Antibody variants against the MSP domain of vesicle-associated protein 2-1

How does an antibody hold a surface where arginines and lysines surround an exposed phenylalanine, while a nearby loop carries aspartates? Covering a charge strips away its water, so each needs a well-placed partner. That is the problem posed by the MSP domain of Arabidopsis thaliana vesicle-associated protein 2-1.

Target sequence: LISIQPDELKFLFELEKQSYCDLKVANKTENYVAFKVKTTSPKKYFVRPNTGVIQPWDSCIIRVTLQAQREYPPDMQCKDKFLLQSTIVPPHTDVDELPQDTFTKDSGKTLTECKLKVSYI

Starting antibody Fv: VH: QITLKESGPTLVKPTQTLTLTCTFSGFSLSTSAMEASWIRQPPGKALEWLASIDVDDNKAYNPSLKSRLTVTKDTSKNQVVLTMTNMDPVDTATYYCARLSGRAFKYWGQGTLVTVSS VL: DIQMTQSPSSLSTSVGDRVTITCRASQDILRLVAWYQQKPGKAPKLLIYDASKLQSGVASRFSGSGSGTDFTFTISSLQPEDVATYFCQQVLSLTFTFGQGTKLEIK

Co-folded model of the target and the binder:
Amino acid sequence: LISIQPDELKFLFELEKQSYCDLKVANKTENYVAFKVKTTSPKKYFVRPNTGVIQPWDSCIIRVTLQAQREYPPDMQCKDKFLLQSTIVPPHTDVDELPQDTFTKDSGKTLTECKLKVSYI
Amino acid sequence: QITLKESGPTLVKPTQTLTLTCTFSGFSLSTSAMEASWIRQPPGKALEWLASIDVDDNKAYNPSLKSRLTVTKDTSKNQVVLTMTNMDPVDTATYYCARLSGRAFKYWGQGTLVTVSS
Amino acid sequence: DIQMTQSPSSLSTSVGDRVTITCRASQDILRLVAWYQQKPGKAPKLLIYDASKLQSGVASRFSGSGSGTDFTFTISSLQPEDVATYFCQQVLSLTFTFGQGTKLEIK
Repeated sequence: LISIQPDELKFLFELEKQSYCDLKVANKTENYVAFKVKTTSPKKYFVRPNTGVIQPWDSCIIRVTLQAQREYPPDMQCKDKFLLQSTIVPPHTDVDELPQDTFTKDSGKTLTECKLKVSYI
Repeated sequence: QITLKESGPTLVKPTQTLTLTCTFSGFSLSTSAMEASWIRQPPGKALEWLASIDVDDNKAYNPSLKSRLTVTKDTSKNQVVLTMTNMDPVDTATYYCARLSGRAFKYWGQGTLVTVSS
Repeated sequence: DIQMTQSPSSLSTSVGDRVTITCRASQDILRLVAWYQQKPGKAPKLLIYDASKLQSGVASRFSGSGSGTDFTFTISSLQPEDVATYFCQQVLSLTFTFGQGTKLEIK
């Protein structure tokens, strides 16, 4: 449905400094595709845009920002997980008007999910 | 259909704390794709982004003002609240709330002028 | 922070003229720029996003182009209702920044 580049989030980790990763999400279909980014640690990150609609054969840049942290994680290991969900939506769907159940598995529509690995460098 | 309205004091004395509330209509703050922001504009000057909060309660602040700003939301009241401490006359501006659609501010409140003076 | 430098700061021209406003980013922002119209006493109105995409309900005489650091906003044929201040905004970084604006008048 979509391609994601890169498929891994590598953050430069420095105490009390932000860092970011840019993801290119490309719609490889003739359909309008909606996406949503989820994380297990929403207070550590800021994802913009966290939800969007990509026109046929177009792409979107998602910036994932790691907010400034005051402590190193144990062994510099990141346990945070990111999930990118995507589904086909009607032509010209406005992101602001996406149905509340757009990204639920019981919506009657196929939901594609991609897990992203996260590491600190 | 989707509307935003700022409310709060229009006159604040120096050193006081400003609290502004943005009330959403025609849209629930509990739905996905929600990022609300506060943006101010001093008279005759450029827009300045202050803070953002999204549906998952992630927050971002203008780094030059971060120590003075707090943004919160109350989904049951459909409201986003900005608190800005230690107000100074240079903070006199029209304060807008706005909603980000994708990567652009499609929806804006009418703005509220906040004057900081003795 | 990414600085957005907008020119000219003001412009006075005639109905029917082509208007061009430029915006330069202090670093590469891809095509992640938006353009707004603001009339006195009103909130900004989104016209263009992603450098060149026209927002729904916006007249086709408005257009945008550019990528990287240099961006252009154009009104193909100025109308009386276009008197306003126009702003660019970069939308790449976490800290949003805006151009200082171009005040457009009809002589």

Nothing here is measured: both the structures and the effects on binding are computed predictions. Each step compares a variant with the reference, the best design so far. Antibody residues are marked heavy or light, and unmarked residues are the target's. Numbering runs sequentially along each chain, without an antibody scheme.

What happens with heavy p.Gly102Asn + heavy p.Arg103Tyr, both in CDR-H3?

Result: Computed binding is about level, and the start remains the reference. Heavy Arg103 hydrogen-bonds to the backbone of Arg48 and Ile61; tyrosine gives that up but still lies against Pro49 and adds Cys60, so packing may compensate. Heavy Asn102, like the glycine, only grazes the target.

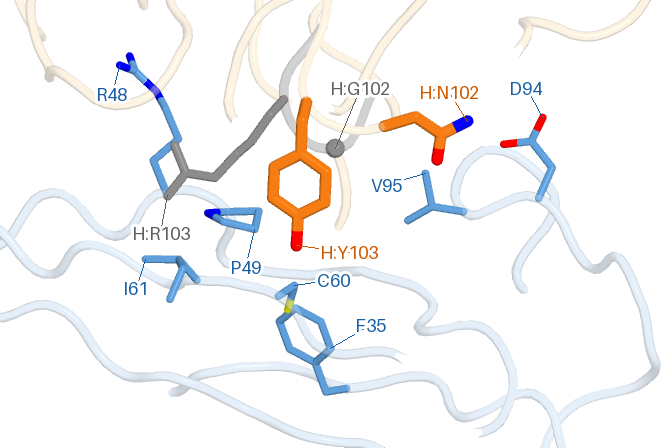
Heavy p.Gly102Asn + heavy p.Arg103Tyr near Arg48, Pro49, Cys60 and Val95, with old side chains gray, new ones orange and target residues blue. Dashes in these pictures mark polar contacts in a single prediction; some don't hold up in repeat predictions, and the text doesn't count them.

How do larger rings fare, with heavy p.Ala60Trp + heavy p.Ser101Tyr?

Result: The pair is predicted to diminish binding greatly and is dropped. In the reference, heavy Ala60 of CDR-H2 rests on Phe46, and heavy Ser101 hydrogen-bonds to Asp96. The variant cannot be placed reliably on the target, so crowding is only a guess.

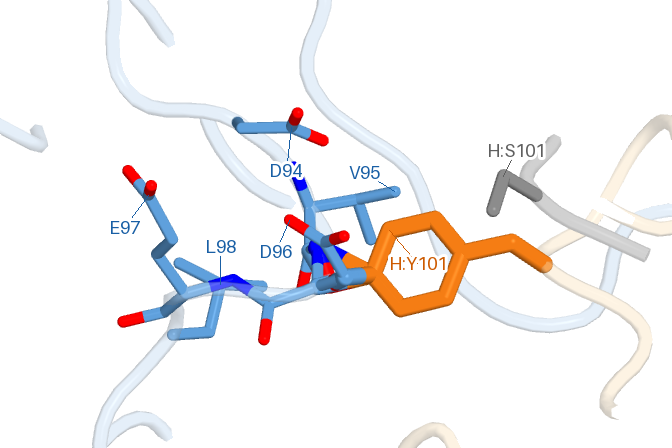
Heavy p.Ser101Tyr beside the target stretch from Asp94 to Leu98.

What about heavy p.Met34Asn + light p.Leu92Glu, in CDR-H1 and CDR-L3?

Result: This is a poorer predicted binder, and the reference stays. Heavy Asn34 hydrogen-bonds to Asp96, where methionine has no lasting contact. Light Glu92 trades leucine's packing on Arg63 for a salt bridge and a backbone hydrogen bond, but approaches Asp22. Repulsion between those acids may outweigh the gains.

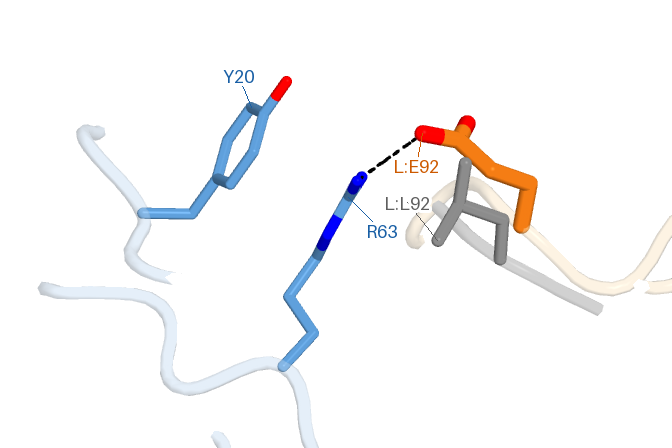
Light p.Leu92Glu with target Tyr20 and Arg63.

Which way does heavy p.Ser32Tyr + heavy p.Lys59Met take us?

Result: Computed binding goes up, and this becomes the reference. In CDR-H1, heavy Ser32 hardly reaches the target, whereas tyrosine spreads over Lys36, Thr51, Gln100, Thr102 and Phe103 and hydrogen-bonds to the Gln100 backbone. Heavy Met59 keeps lysine's backbone bond to Gln67. The ring's broad coverage is a plausible cause, though neither change is tested alone.

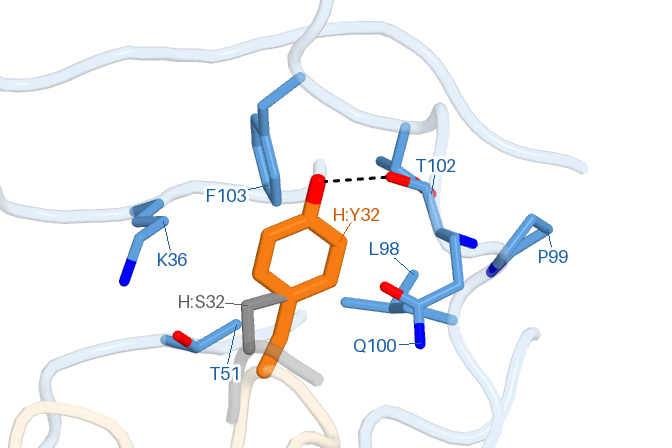
Heavy p.Ser32Tyr among target Lys36, Thr51, Gln100 and Phe103.

Suppose we add an acid and remove a base, with heavy p.Ser52Asp + heavy p.Arg99Asn?

Result: The modelled interaction gets much weaker, so neither is kept. In CDR-H2, heavy Asp52 meets Phe46 and forms a salt bridge with Arg48, both of which serine only brushes. But heavy Asn99 loses arginine's salt bridge to Asp96, suggesting that one ion pair cannot simply stand in for another.

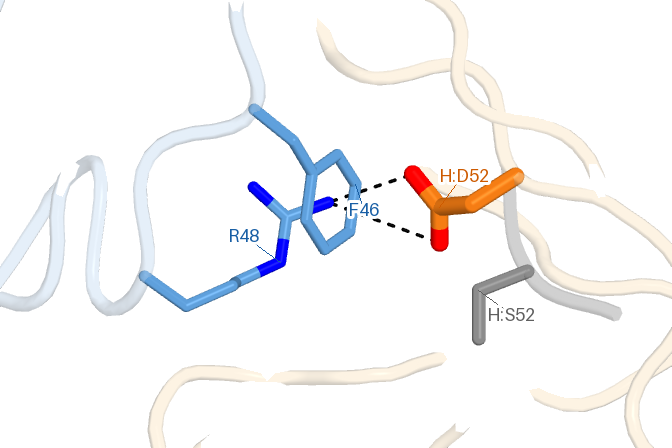
Heavy p.Ser52Asp next to target Phe46 and Arg48.

What follows from heavy p.Glu35Ile + heavy p.Leu100Ala?

Result: Computed binding goes down steeply, and the reference holds. Heavy Glu35 lies against Phe46 and pairs with the charge of Arg48, which heavy Leu100 also touches. Isoleucine scarcely reaches Arg48, alanine makes no stable contact, and the antibody shifts on the target. The grip on this arginine probably helps position the whole Fv.

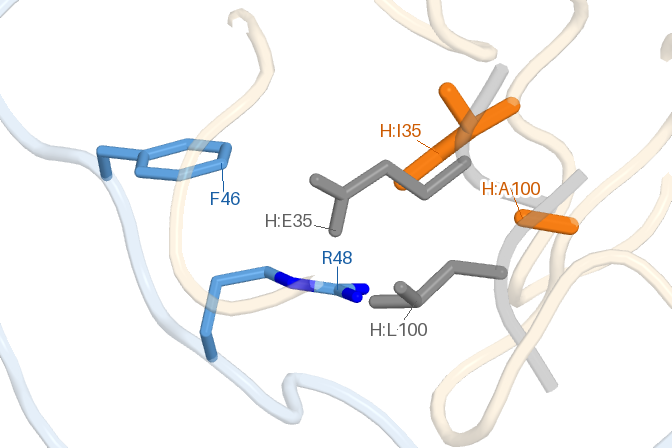
Heavy p.Glu35Ile + heavy p.Leu100Ala around target Phe46 and Arg48.

What would you expect of heavy p.Ala33Asn + heavy p.Arg99Lys?

Result: The pair is predicted to boost binding, and both changes enter the reference. Heavy Asn33 sits on Thr51 as alanine does, and heavy Lys99 preserves the salt bridge to Asp96. Nearby, heavy Asp56 picks up Pro42 and Lys43 while heavy Tyr32 releases Gln100. These exchanges do not clearly explain the gain.

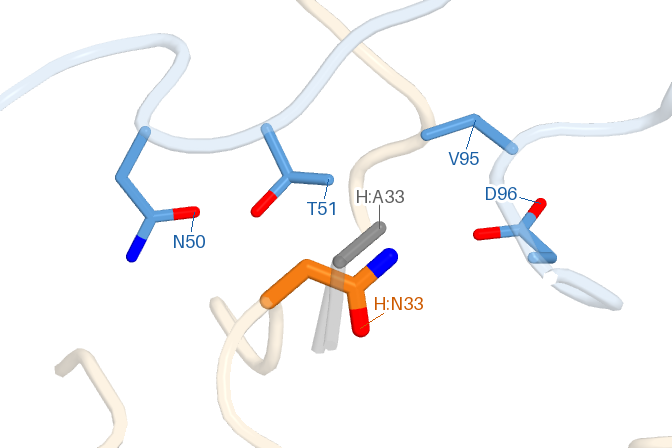
Heavy p.Ala33Asn with target Asn50, Thr51, Val95 and Asp96.

And heavy p.Asn58Ser + light p.Leu30Tyr, in CDR-H2 and CDR-L1?

Result: Predicted binding hardly moves, and the reference is unchanged. Heavy Ser58 retains asparagine's hydrogen bonds to the Pro42 and Tyr45 backbone and its contact with Phe46. Light Tyr30 stays on Ile61 and adds a hydrogen bond to Asp22, with no evident net benefit.

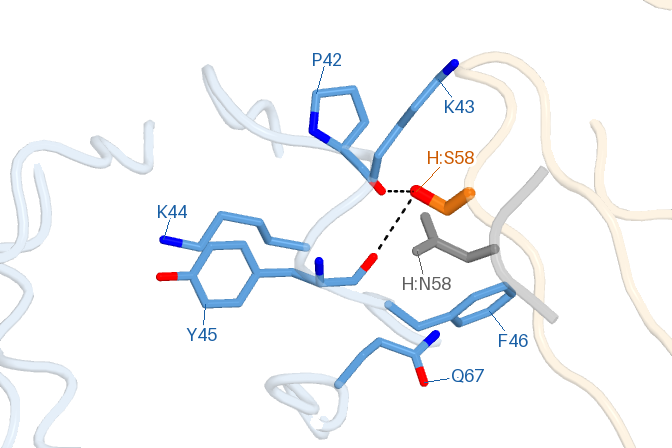
Heavy p.Asn58Ser near target Pro42, Tyr45 and Phe46.

How does heavy p.Asn33His + heavy p.Arg103Ile compare?

Result: The modelled interaction gets weaker, and the pair is set aside. Heavy His33 adds Lys36 and Asn50 to its contacts, while heavy Tyr32 loses contacts with both. Heavy Ile103 keeps Pro49 but lacks arginine's bonds to the target backbone. Tyrosine there lacks them too without a net cost, so isoleucine's shape or competition from the histidine may matter more.

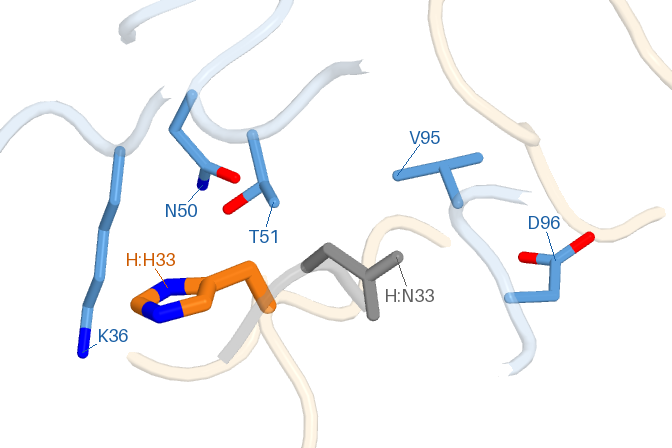
Heavy p.Asn33His beside target Lys36, Asn50 and Thr51.

Where does heavy p.Asp56Leu + light p.Ser93Tyr lead?

Result: Computed binding goes down, leaving the reference in place. Heavy Leu56 still touches Pro42 but loses the backbone hydrogen bond to Lys43, and light Tyr93 loses serine's backbone bond to Arg48. The new side chains may displace the main chain that makes those bonds.

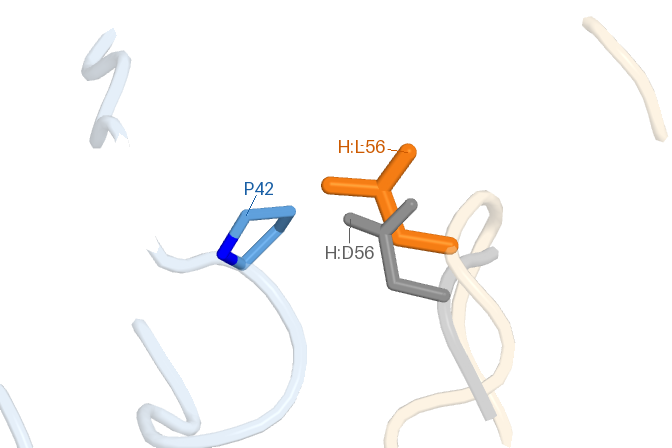
Heavy p.Asp56Leu with target Pro42.

What comes of heavy p.Asp56Asn + light p.Val91Ala?

Result: This is a slightly better predicted binder and becomes the reference. Heavy Asn56, similar in shape to aspartate but neutral, keeps the Pro42 and Lys43 contacts. Light position 91 has no persistent contact either way. Heavy Asn33 gains a hydrogen bond to Asp96, so the small benefit may be indirect.

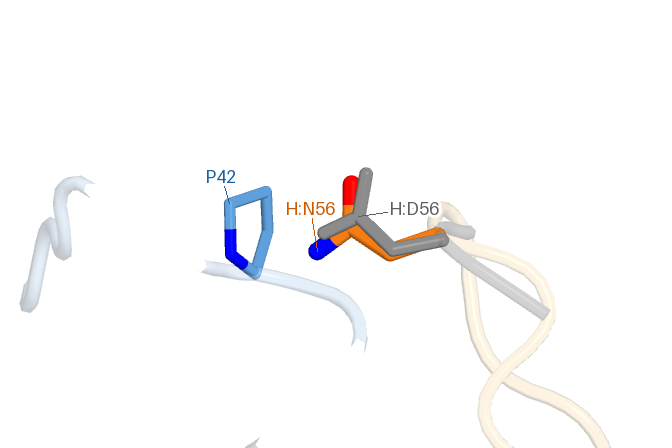
Heavy p.Asp56Asn with target Pro42.

On this background, what does heavy p.Asn58Ser + heavy p.Gly102Gln do?

Result: The modelled interaction is about as strong as before, and neither change is adopted. Serine again preserves the main contacts of heavy Asn58. Heavy Gln102 reaches further than glycine, to Pro49, Gly52 and the Val53 backbone, but losses elsewhere, including heavy Asp57's salt bridge to Lys43, may cancel that.

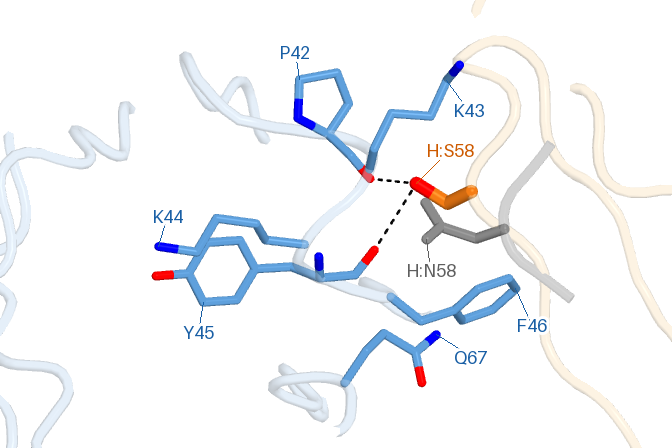
Heavy p.Asn58Ser alongside target Pro42, Lys43, Tyr45 and Phe46.

How about heavy p.Asn58Gln + light p.Phe96Glu?

Result: Computed binding stays much the same, and the reference stands. Heavy Gln58 keeps Phe46 and moves its hydrogen bonds to Gln67 and the Lys43 backbone. Light Glu96 replaces ring packing on Arg48 with a salt bridge, while light Ser93 and light Leu94 lose their backbone bonds to that arginine, apparently an even trade.

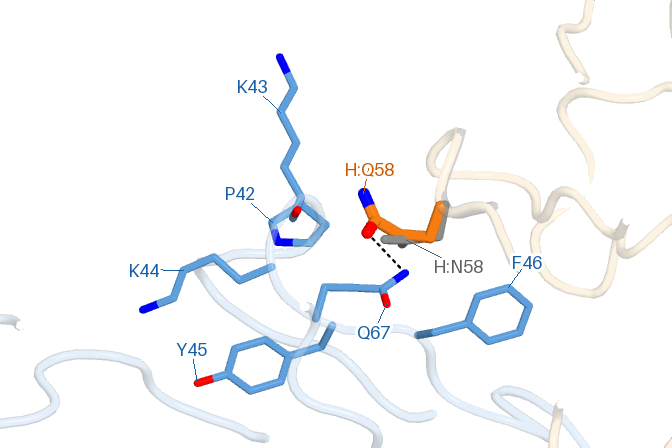
Heavy p.Asn58Gln among target Lys43, Tyr45, Phe46 and Gln67.

What is your guess for heavy p.Asn56Leu + heavy p.Ser101Tyr?

Result: Together they are predicted to diminish binding and are not kept. Heavy Leu56 loses the bond to Lys43 and only skims Pro42. Heavy Tyr101 covers Asp94, Val95 and Asp96, exchanging serine's hydrogen bond to Asp96 for one to Asp94. Each change has now appeared twice in weaker predicted binders, but never alone.

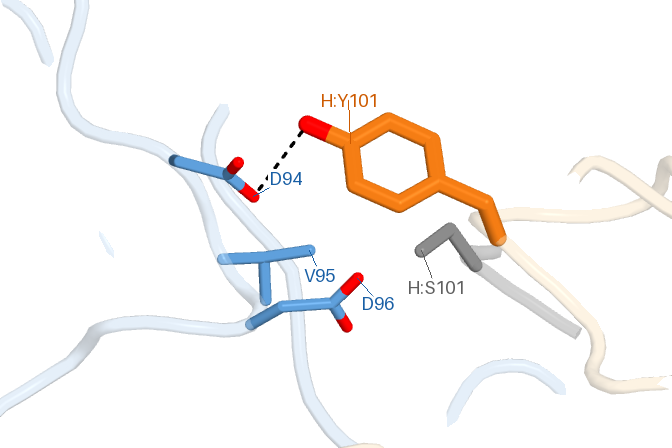
Heavy p.Ser101Tyr against target Asp94, Val95 and Asp96.

What if CDR-H3 takes heavy p.Leu100Glu + heavy p.Ser101Asn?

Result: The variant is a far poorer predicted binder, and the reference remains. Heavy Glu100 forms a salt bridge with Arg48, which leucine now only brushes, but heavy Glu35 loses its own. Heavy Asn101 gives up serine's bond to Asp96. The acids may compete for Arg48 while the hold on the acidic loop loosens.

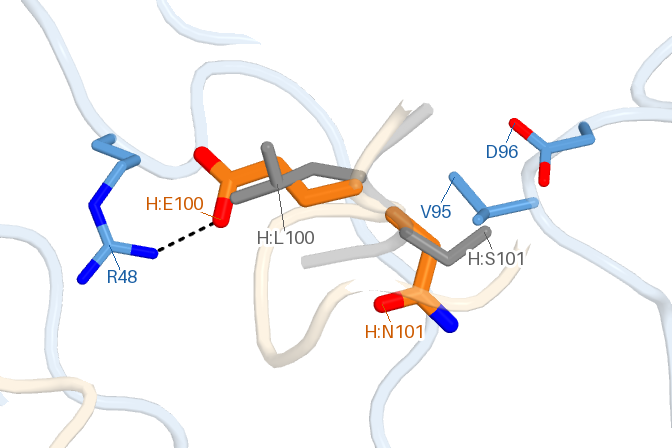
Heavy p.Leu100Glu + heavy p.Ser101Asn near target Arg48, Val95 and Asp96.

The best design overall, a far better predicted binder than the start, carries heavy p.Ser32Tyr + p.Ala33Asn + p.Asp56Asn + p.Lys59Met + p.Arg99Lys, together with light p.Val91Ala.

Its sequence: VH: QITLKESGPTLVKPTQTLTLTCTFSGFSLSTYNMEASWIRQPPGKALEWLASIDVNDNMAYNPSLKSRLTVTKDTSKNQVVLTMTNMDPVDTATYYCAKLSGRAFKYWGQGTLVTVSS VL: DIQMTQSPSSLSTSVGDRVTITCRASQDILRLVAWYQQKPGKAPKLLIYDASKLQSGVASRFSGSGSGTDFTFTISSLQPEDVATYFCQQALSLTFTFGQGTKLEIK

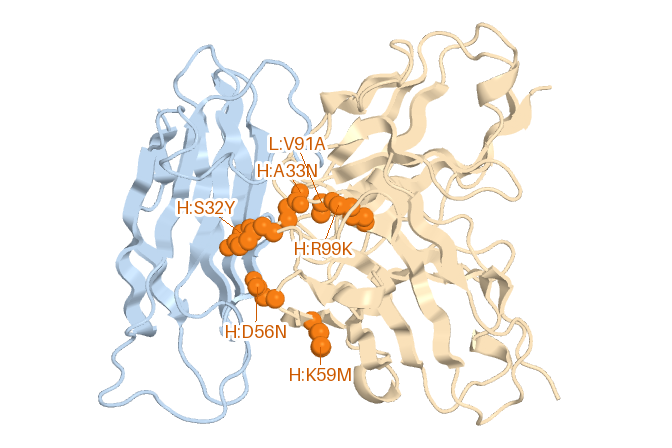
The whole final complex, with the target pale blue, the antibody pale orange and side chains that differ from the start as orange spheres.

What, then, does this target want? The predictions favor an acid at heavy 35 facing Arg48, supported by backbone hydrogen bonds from light 93 and 94. At Asp96 they favor a positive side chain at heavy 99 and small polar partners, serine at heavy 101 and asparagine at heavy 33. They also favor tyrosine at heavy 32 against Lys36, and asparagine or aspartate at heavy 56. Around Phe46, heavy 60 stays small, while heavy 58 accepts asparagine, serine or glutamine.

Because the changes come in pairs, the warnings are inferences. The predictions disfavor extra acids at heavy 52 or 100, an acid near Asp22, leucine at heavy 56, and bulky rings at heavy 60, heavy 101 or light 93. Above all, they favor preserving the existing salt bridges to Arg48 and Asp96 over adding new ones.